# Editing a minibinder against a GNAT acetyltransferase

The target is a GNAT family N-acetyltransferase from the Bacteroidota/Chlorobiota group.

Target sequence: MTIRQATVADYDRIAQLFRNTILNVNIRHYSPEQVKVWSERVKDTPRWLRKITDQYFLLVEDGDELQGMGSITPDGYLDMMYVSHLHQGKGIARMLVEKLEAFARKREVSLIRVDVSLTARPFFERMGFRIVRPQKVEMDGLIFDNFVMEKQL

Starting binder: SLREDVRRFFLIAAFLLILMAEYRERRAKGPNTKKERRELAELEENIARVSRQAVEQFEKVLRRLRQ

This is the structural model for those sequences.
């Protein structure tokens, strides 16, 4: 199992992980229609290539298998946190958060902000993030409940 | 597959063209501030990085053709 930075050549594997995690994990807290709409957001290829290029974007791999990904902007917005439904409970998410926090500290960022799904809330609470407020996000006419969470570094 | 590797190359190349167009636009308008100069320098570095990634992907296409 290795951790490396993503390149734009990884987009297909990143998109597959994004879709599969949402459809198989987030379905626990969101409707089939919600997970379909959410999973399709990765089809905006230029936007995602820019995310991969502009952010500290990490991949967790074992051989050819992409097991997880996480990313943070230079100013402390934790944008992506997705772990394969086949590799849950292995400490992958904790390892990613710790690496992203180290990057933020090195950049002298004092606050990490994240928009957290209902599914992911307990994990982020265990990592020391606190809820700032609940929020409602609209995507393609559907409303998604999630949380704004923060961690002071 | 060869088709997937070729498609991926053109996807990266198209993204590179988008970054280059943005660079030319920003150069035409400035930079006028320290923040804008820093952002332009970062964009230039990103263009270099994506260019290397495009070359690497094209080399993968060539290896596939030889198989």

All structures and outcomes are computed rather than measured, with each effect judged by comparing predicted interfaces.

## Around target V8 and R50

Round 1. What does Q53E, on the binder's helix 2, do to binding?

Prediction: The variant ranks about the same, so the starting design remains the current lead. Like glutamine, glutamate rests against target T7 and V8 and hydrogen-bonds to the V8 backbone. The added charge seems to matter little.

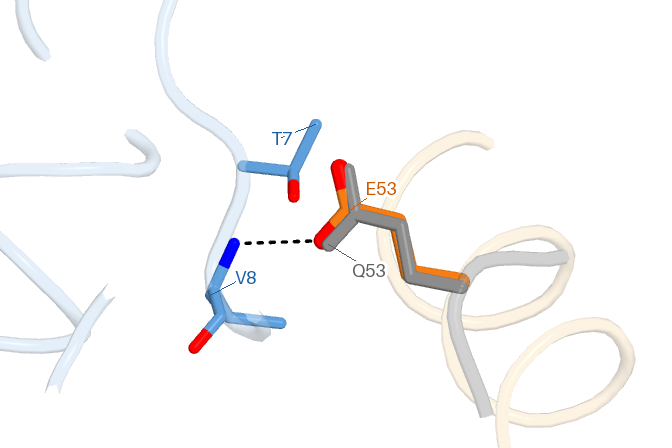
Q53E beside target T7 and V8, with the old side chain gray, the new one orange and target residues blue. Only one of the repeated predictions is pictured each time, with dashes for its possible hydrogen bonds; the text counts only contacts that most of the models share.

Round 2. How does I18T, on helix 1, fare?

Prediction: It ranks higher and becomes the current lead. Isoleucine only grazes target P46 and R50, and the smaller, more polar threonine makes no lasting contact, so the contacts do not explain the gain.

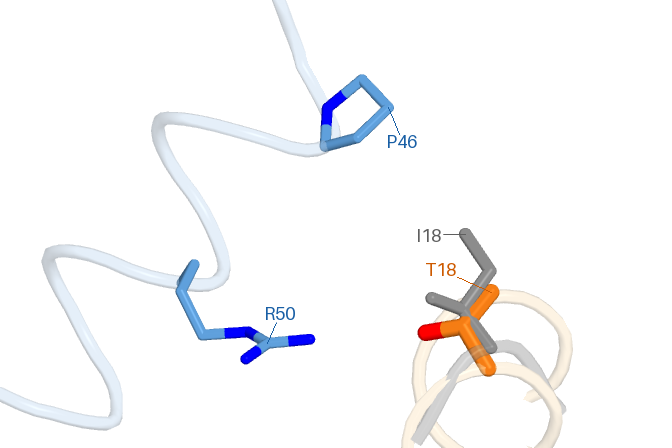
I18T with target P46 and R50.

Round 3. What follows from F15D on helix 1?

Prediction: The variant is predicted to bind far more weakly and is dropped. The phenylalanine ring lies against target V8, L49, R50 and T53, whereas with aspartate the binder cannot be placed reliably. A short, charged side chain is probably a poor match for this largely nonpolar patch.

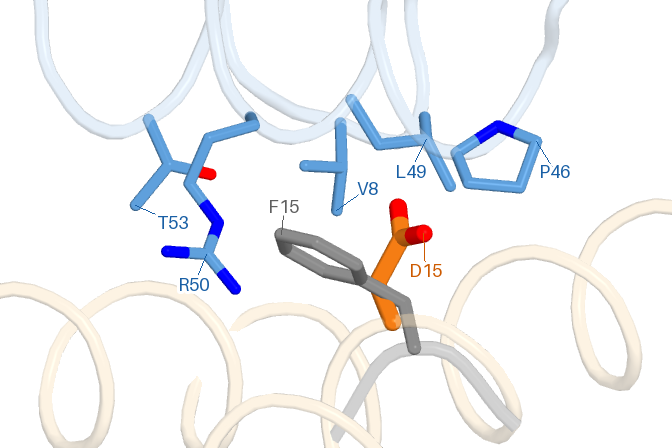
F15D laid onto the earlier design's pose, with target V8, P46, L49, R50 and T53.

Round 4. How does L17A, also on helix 1, compare with the current lead?

Prediction: It outperforms the lead in silico and is carried forward. Neither side chain holds a contact with the target, but binder L19 now leans on target R50, so the benefit may be indirect.

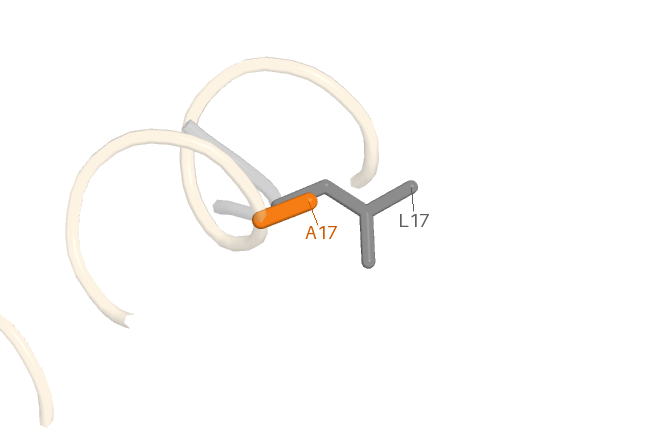
L17A, with no target residue close enough to draw.

## The nonpolar face of helix 1

Round 5. What is the effect of L11F?

Prediction: The edit is predicted to impair binding severely and is discarded. Leucine nestles against target T45 and L49, while the phenylalanine variant has no dependable binding position. The rigid ring may be too bulky for the space leucine fills.

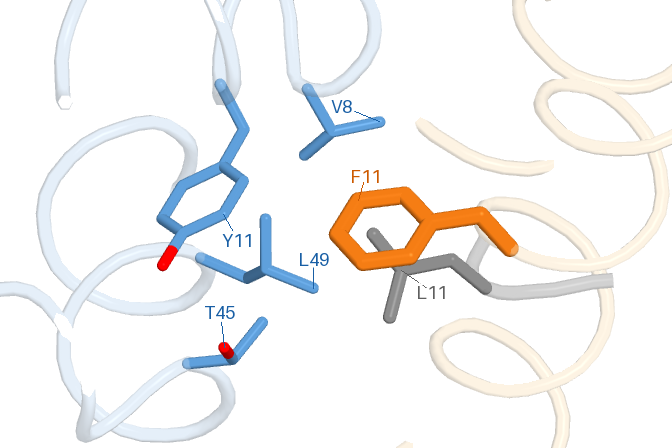
L11F amid target V8, Y11, T45 and L49.

Round 6. Where does I12V rank?

Prediction: It ranks higher and takes over as the current lead. Valine covers target V8 and A9 as isoleucine does, with one carbon fewer. Binder L11 trades target T45 for Y11, while binder R8 and L19 stop packing against target A9 and R50, respectively. The smaller side chain may let the helix settle more comfortably.

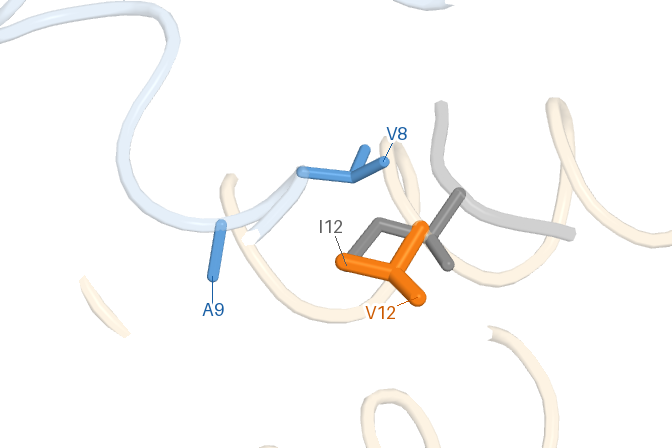
I12V next to target V8 and A9.

Round 7. What happens with F15I?

Prediction: The variant underperforms in silico, so F15 stays. Isoleucine reaches target L49, R50 and T53 but not V8, and the binder shifts. Binder E22 loses its salt bridge to target R50, and binder L11 and V12 lose target Y11 and A9, respectively. New contacts, including a salt bridge from binder E42 to target R107, apparently do not compensate. Together with round 3, this suggests that the ring's size and nonpolar character both matter.

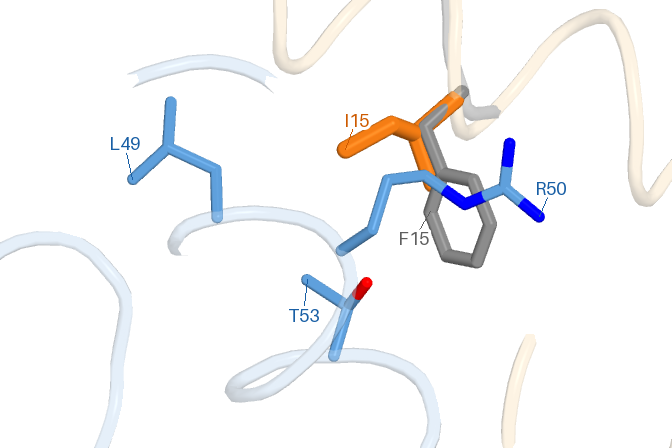
F15I with target L49, R50 and T53, the old binder laid onto the new pose.

## Along helix 2

Round 8. What does the pair E45R/R49K do?

Prediction: This design is predicted to bind more tightly, and both edits join the current lead. Binder position 45 has no stable target contact before or after, and K49 keeps the arginine's hydrogen bond to the backbone of target T53. Binder Q57 gains contact with target A9, while binder E42 comes near the like-charged target D54. Neither edit can be credited alone.

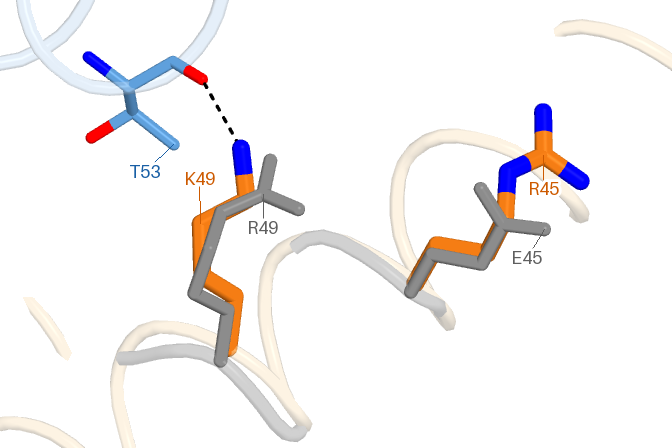
E45R/R49K with target T53.

Round 9. How does the binder respond to V55A?

Prediction: It ranks far lower, and V55 is retained. Neither residue engages the target consistently, yet binder Q57 loses its contact with target A9. Valine may support the binder's own fold, though the contacts do not account for so large a drop.

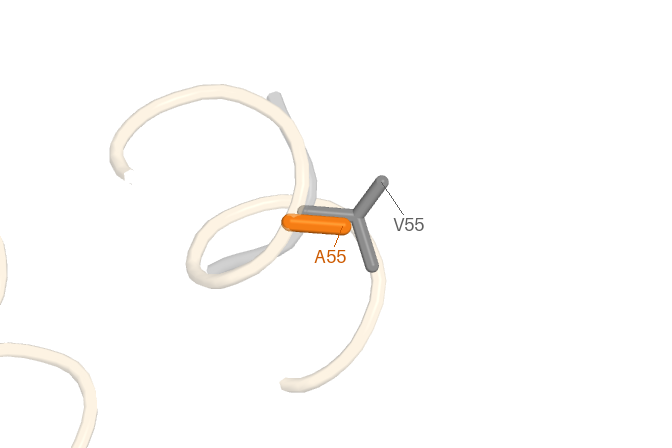
V55A, with no target residue within drawing range.

## Near target A9, R50 and beyond

Round 10. What comes of V12Y on helix 1?

Prediction: Much weaker binding is predicted, and the current lead stands. Tyrosine keeps the contacts with target V8 and A9 and adds hydrogen bonds to target T7 and the A9 backbone. Despite further gains nearby, binder R8 loses its salt bridge to target D12, and binder L11 parts from target L49. Since valine also outranks isoleucine, bulk here probably disturbs the neighboring contacts.

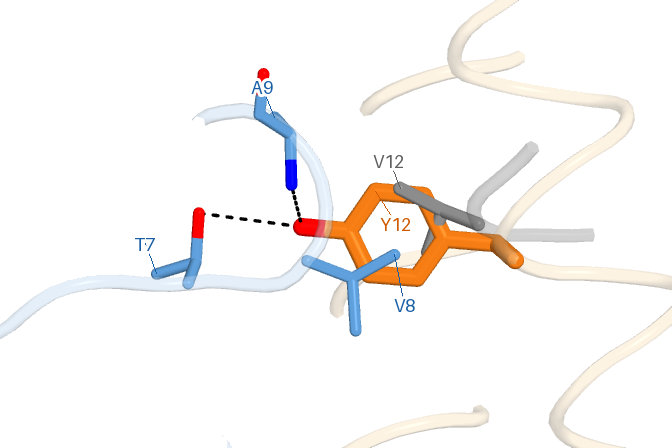
V12Y beside target T7, V8 and A9.

Round 11. What is the outcome of K29A, at the end of helix 1?

Prediction: The ranking is essentially unchanged, and the edit is not adopted. Neither lysine nor alanine makes a persistent target contact, which fits a position with little role at the interface.

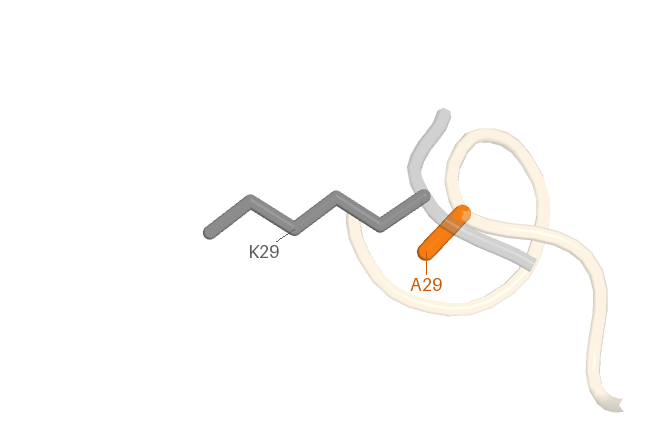
K29A, with no target residue near enough to show.

Round 12. How does L19M/V50A, one edit on each helix, perform?

Prediction: The pair underperforms by a wide margin in silico and is set aside. In the current lead, binder L19 just brushes target R50, and binder V50 does the same with target T53. The variant's placement is too uncertain to assign contacts. These residues may help brace the two helices, but either edit or both could be responsible.

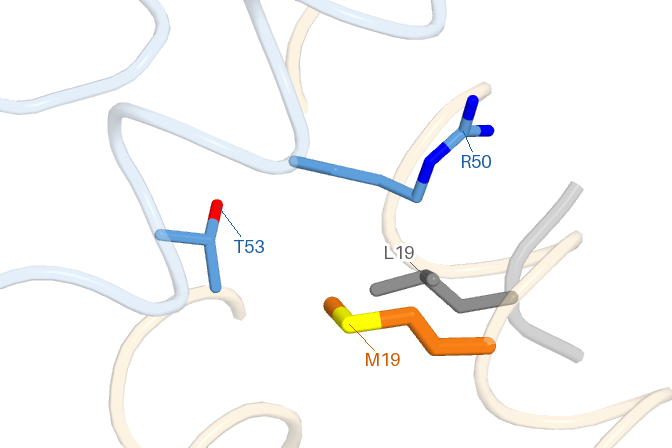
L19M with target R50 and T53.

## Charged residues in and around the interface

Round 13. What does R8K, on helix 1, change?

Prediction: It is predicted to impair binding, so arginine stays. R8 forms a salt bridge with target D12, despite lying near the positive target R13. Lysine instead rests on target A9, which binder Q57 no longer touches, and binder L11 picks up target V8. Arginine's longer reach and broad charged tip seem to matter beyond charge alone.

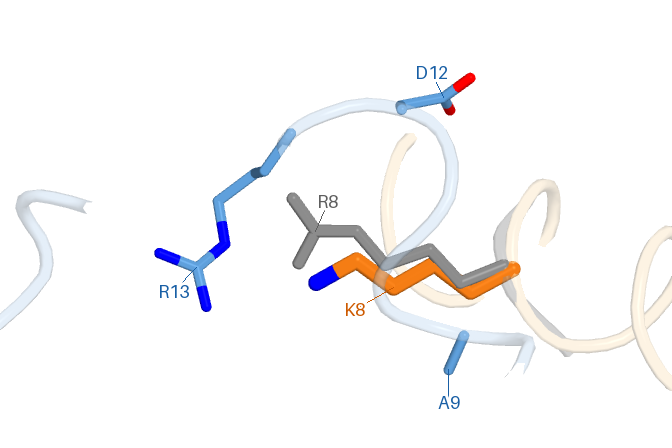
R8K with target A9, D12 and R13.

Round 14. Where does R37K, on helix 2, leave the design?

Prediction: It ranks about level with the current lead, which is kept. The positive charge is preserved, and neither side chain has a sustained contact with the target.

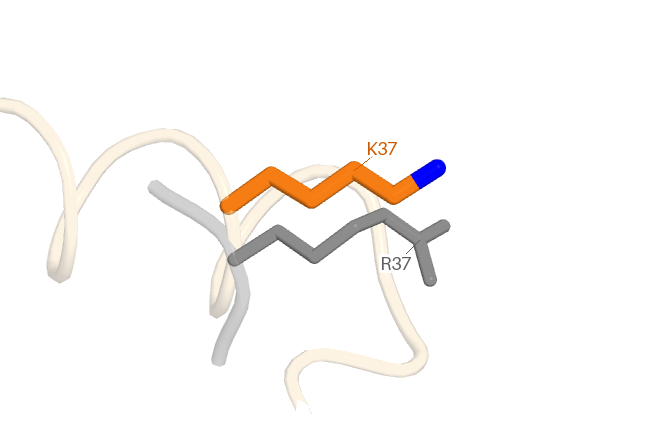
R37K, with no target residue close enough to appear.

Round 15. What results from K49I on helix 2?

Prediction: The variant is predicted to bind far more weakly and is rejected. Lysine donates a hydrogen bond to the backbone of target T53, which isoleucine's side chain cannot do. Binder Q57 also loses target A9, although binder R8 gains packing against target D12. Arginine makes the same bond as lysine, suggesting that position 49 needs a long hydrogen-bond donor.

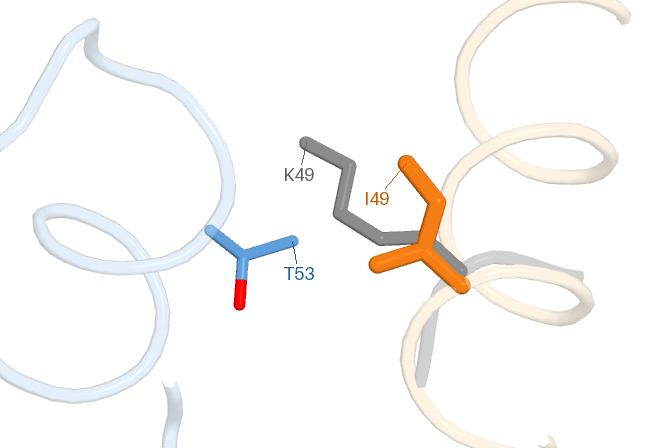
K49I beside target T53.

Round 16. How does D5E, early in helix 1, turn out?

Prediction: It ranks lower, and D5 remains. Neither acid keeps in contact with the target, but binder R8 loses its salt bridge to target D12, and binder Q57 loses target A9. The longer glutamate might draw R8, one helical turn away, from its partner.

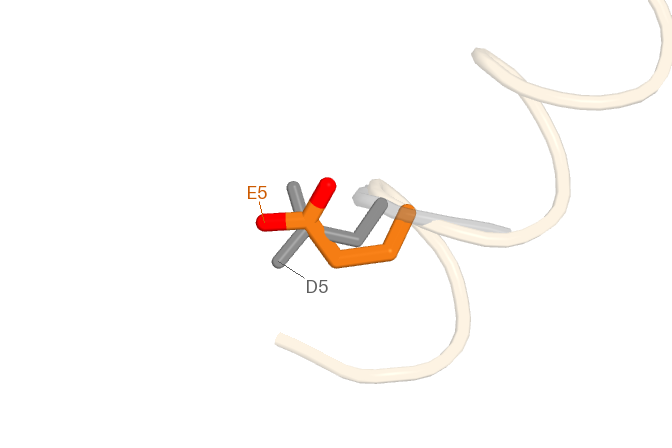
D5E, with no target residue near enough to draw.

## The whole interface

The best design is the lead from round 8. It carries I12V/L17A/I18T/E45R/R49K, ranks far higher than the start and has a confidently predicted interface.

Final binder: SLREDVRRFFLVAAFLATLMAEYRERRAKGPNTKKERRELAELERNIAKVSRQAVEQFEKVLRRLRQ

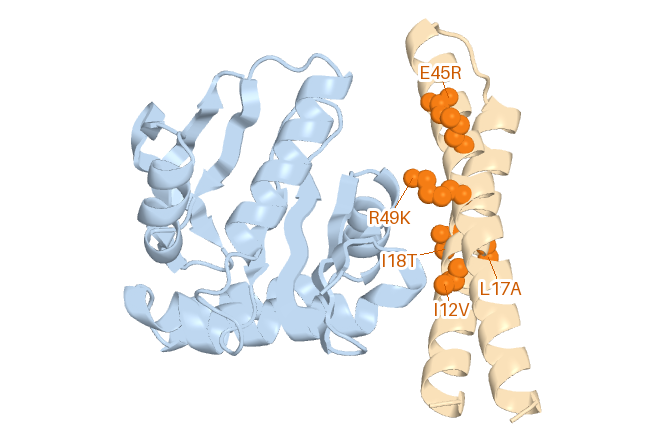
The final complex, with the target pale blue, the binder pale orange and side chains that differ from the start as orange spheres.

The predictions favor a closely fitted nonpolar center on helix 1: leucine at binder position 11 against target Y11 and L49, a compact valine at 12 against target V8 and A9, and phenylalanine at 15 across target V8, L49 and R50.

Around that center, they favor arginine at binder position 8 to pair with target D12, and a long donor such as lysine at 49 for the backbone of target T53. Glutamine and glutamate serve about equally at binder position 53. Binder E22, N46 and Q57 add contacts with target R50, D54 and A9, respectively, though no edit tests them directly. Away from the direct contacts, alanine at binder position 17 and threonine at 18 are preferred.

The predictions argue against aromatic bulk at binder positions 11 and 12, a smaller or charged residue at 15, lysine at 8 and a nonpolar residue at 49. They also disfavor D5E, V55A and L19M/V50A, so a binder residue with little target contact is not necessarily free to change.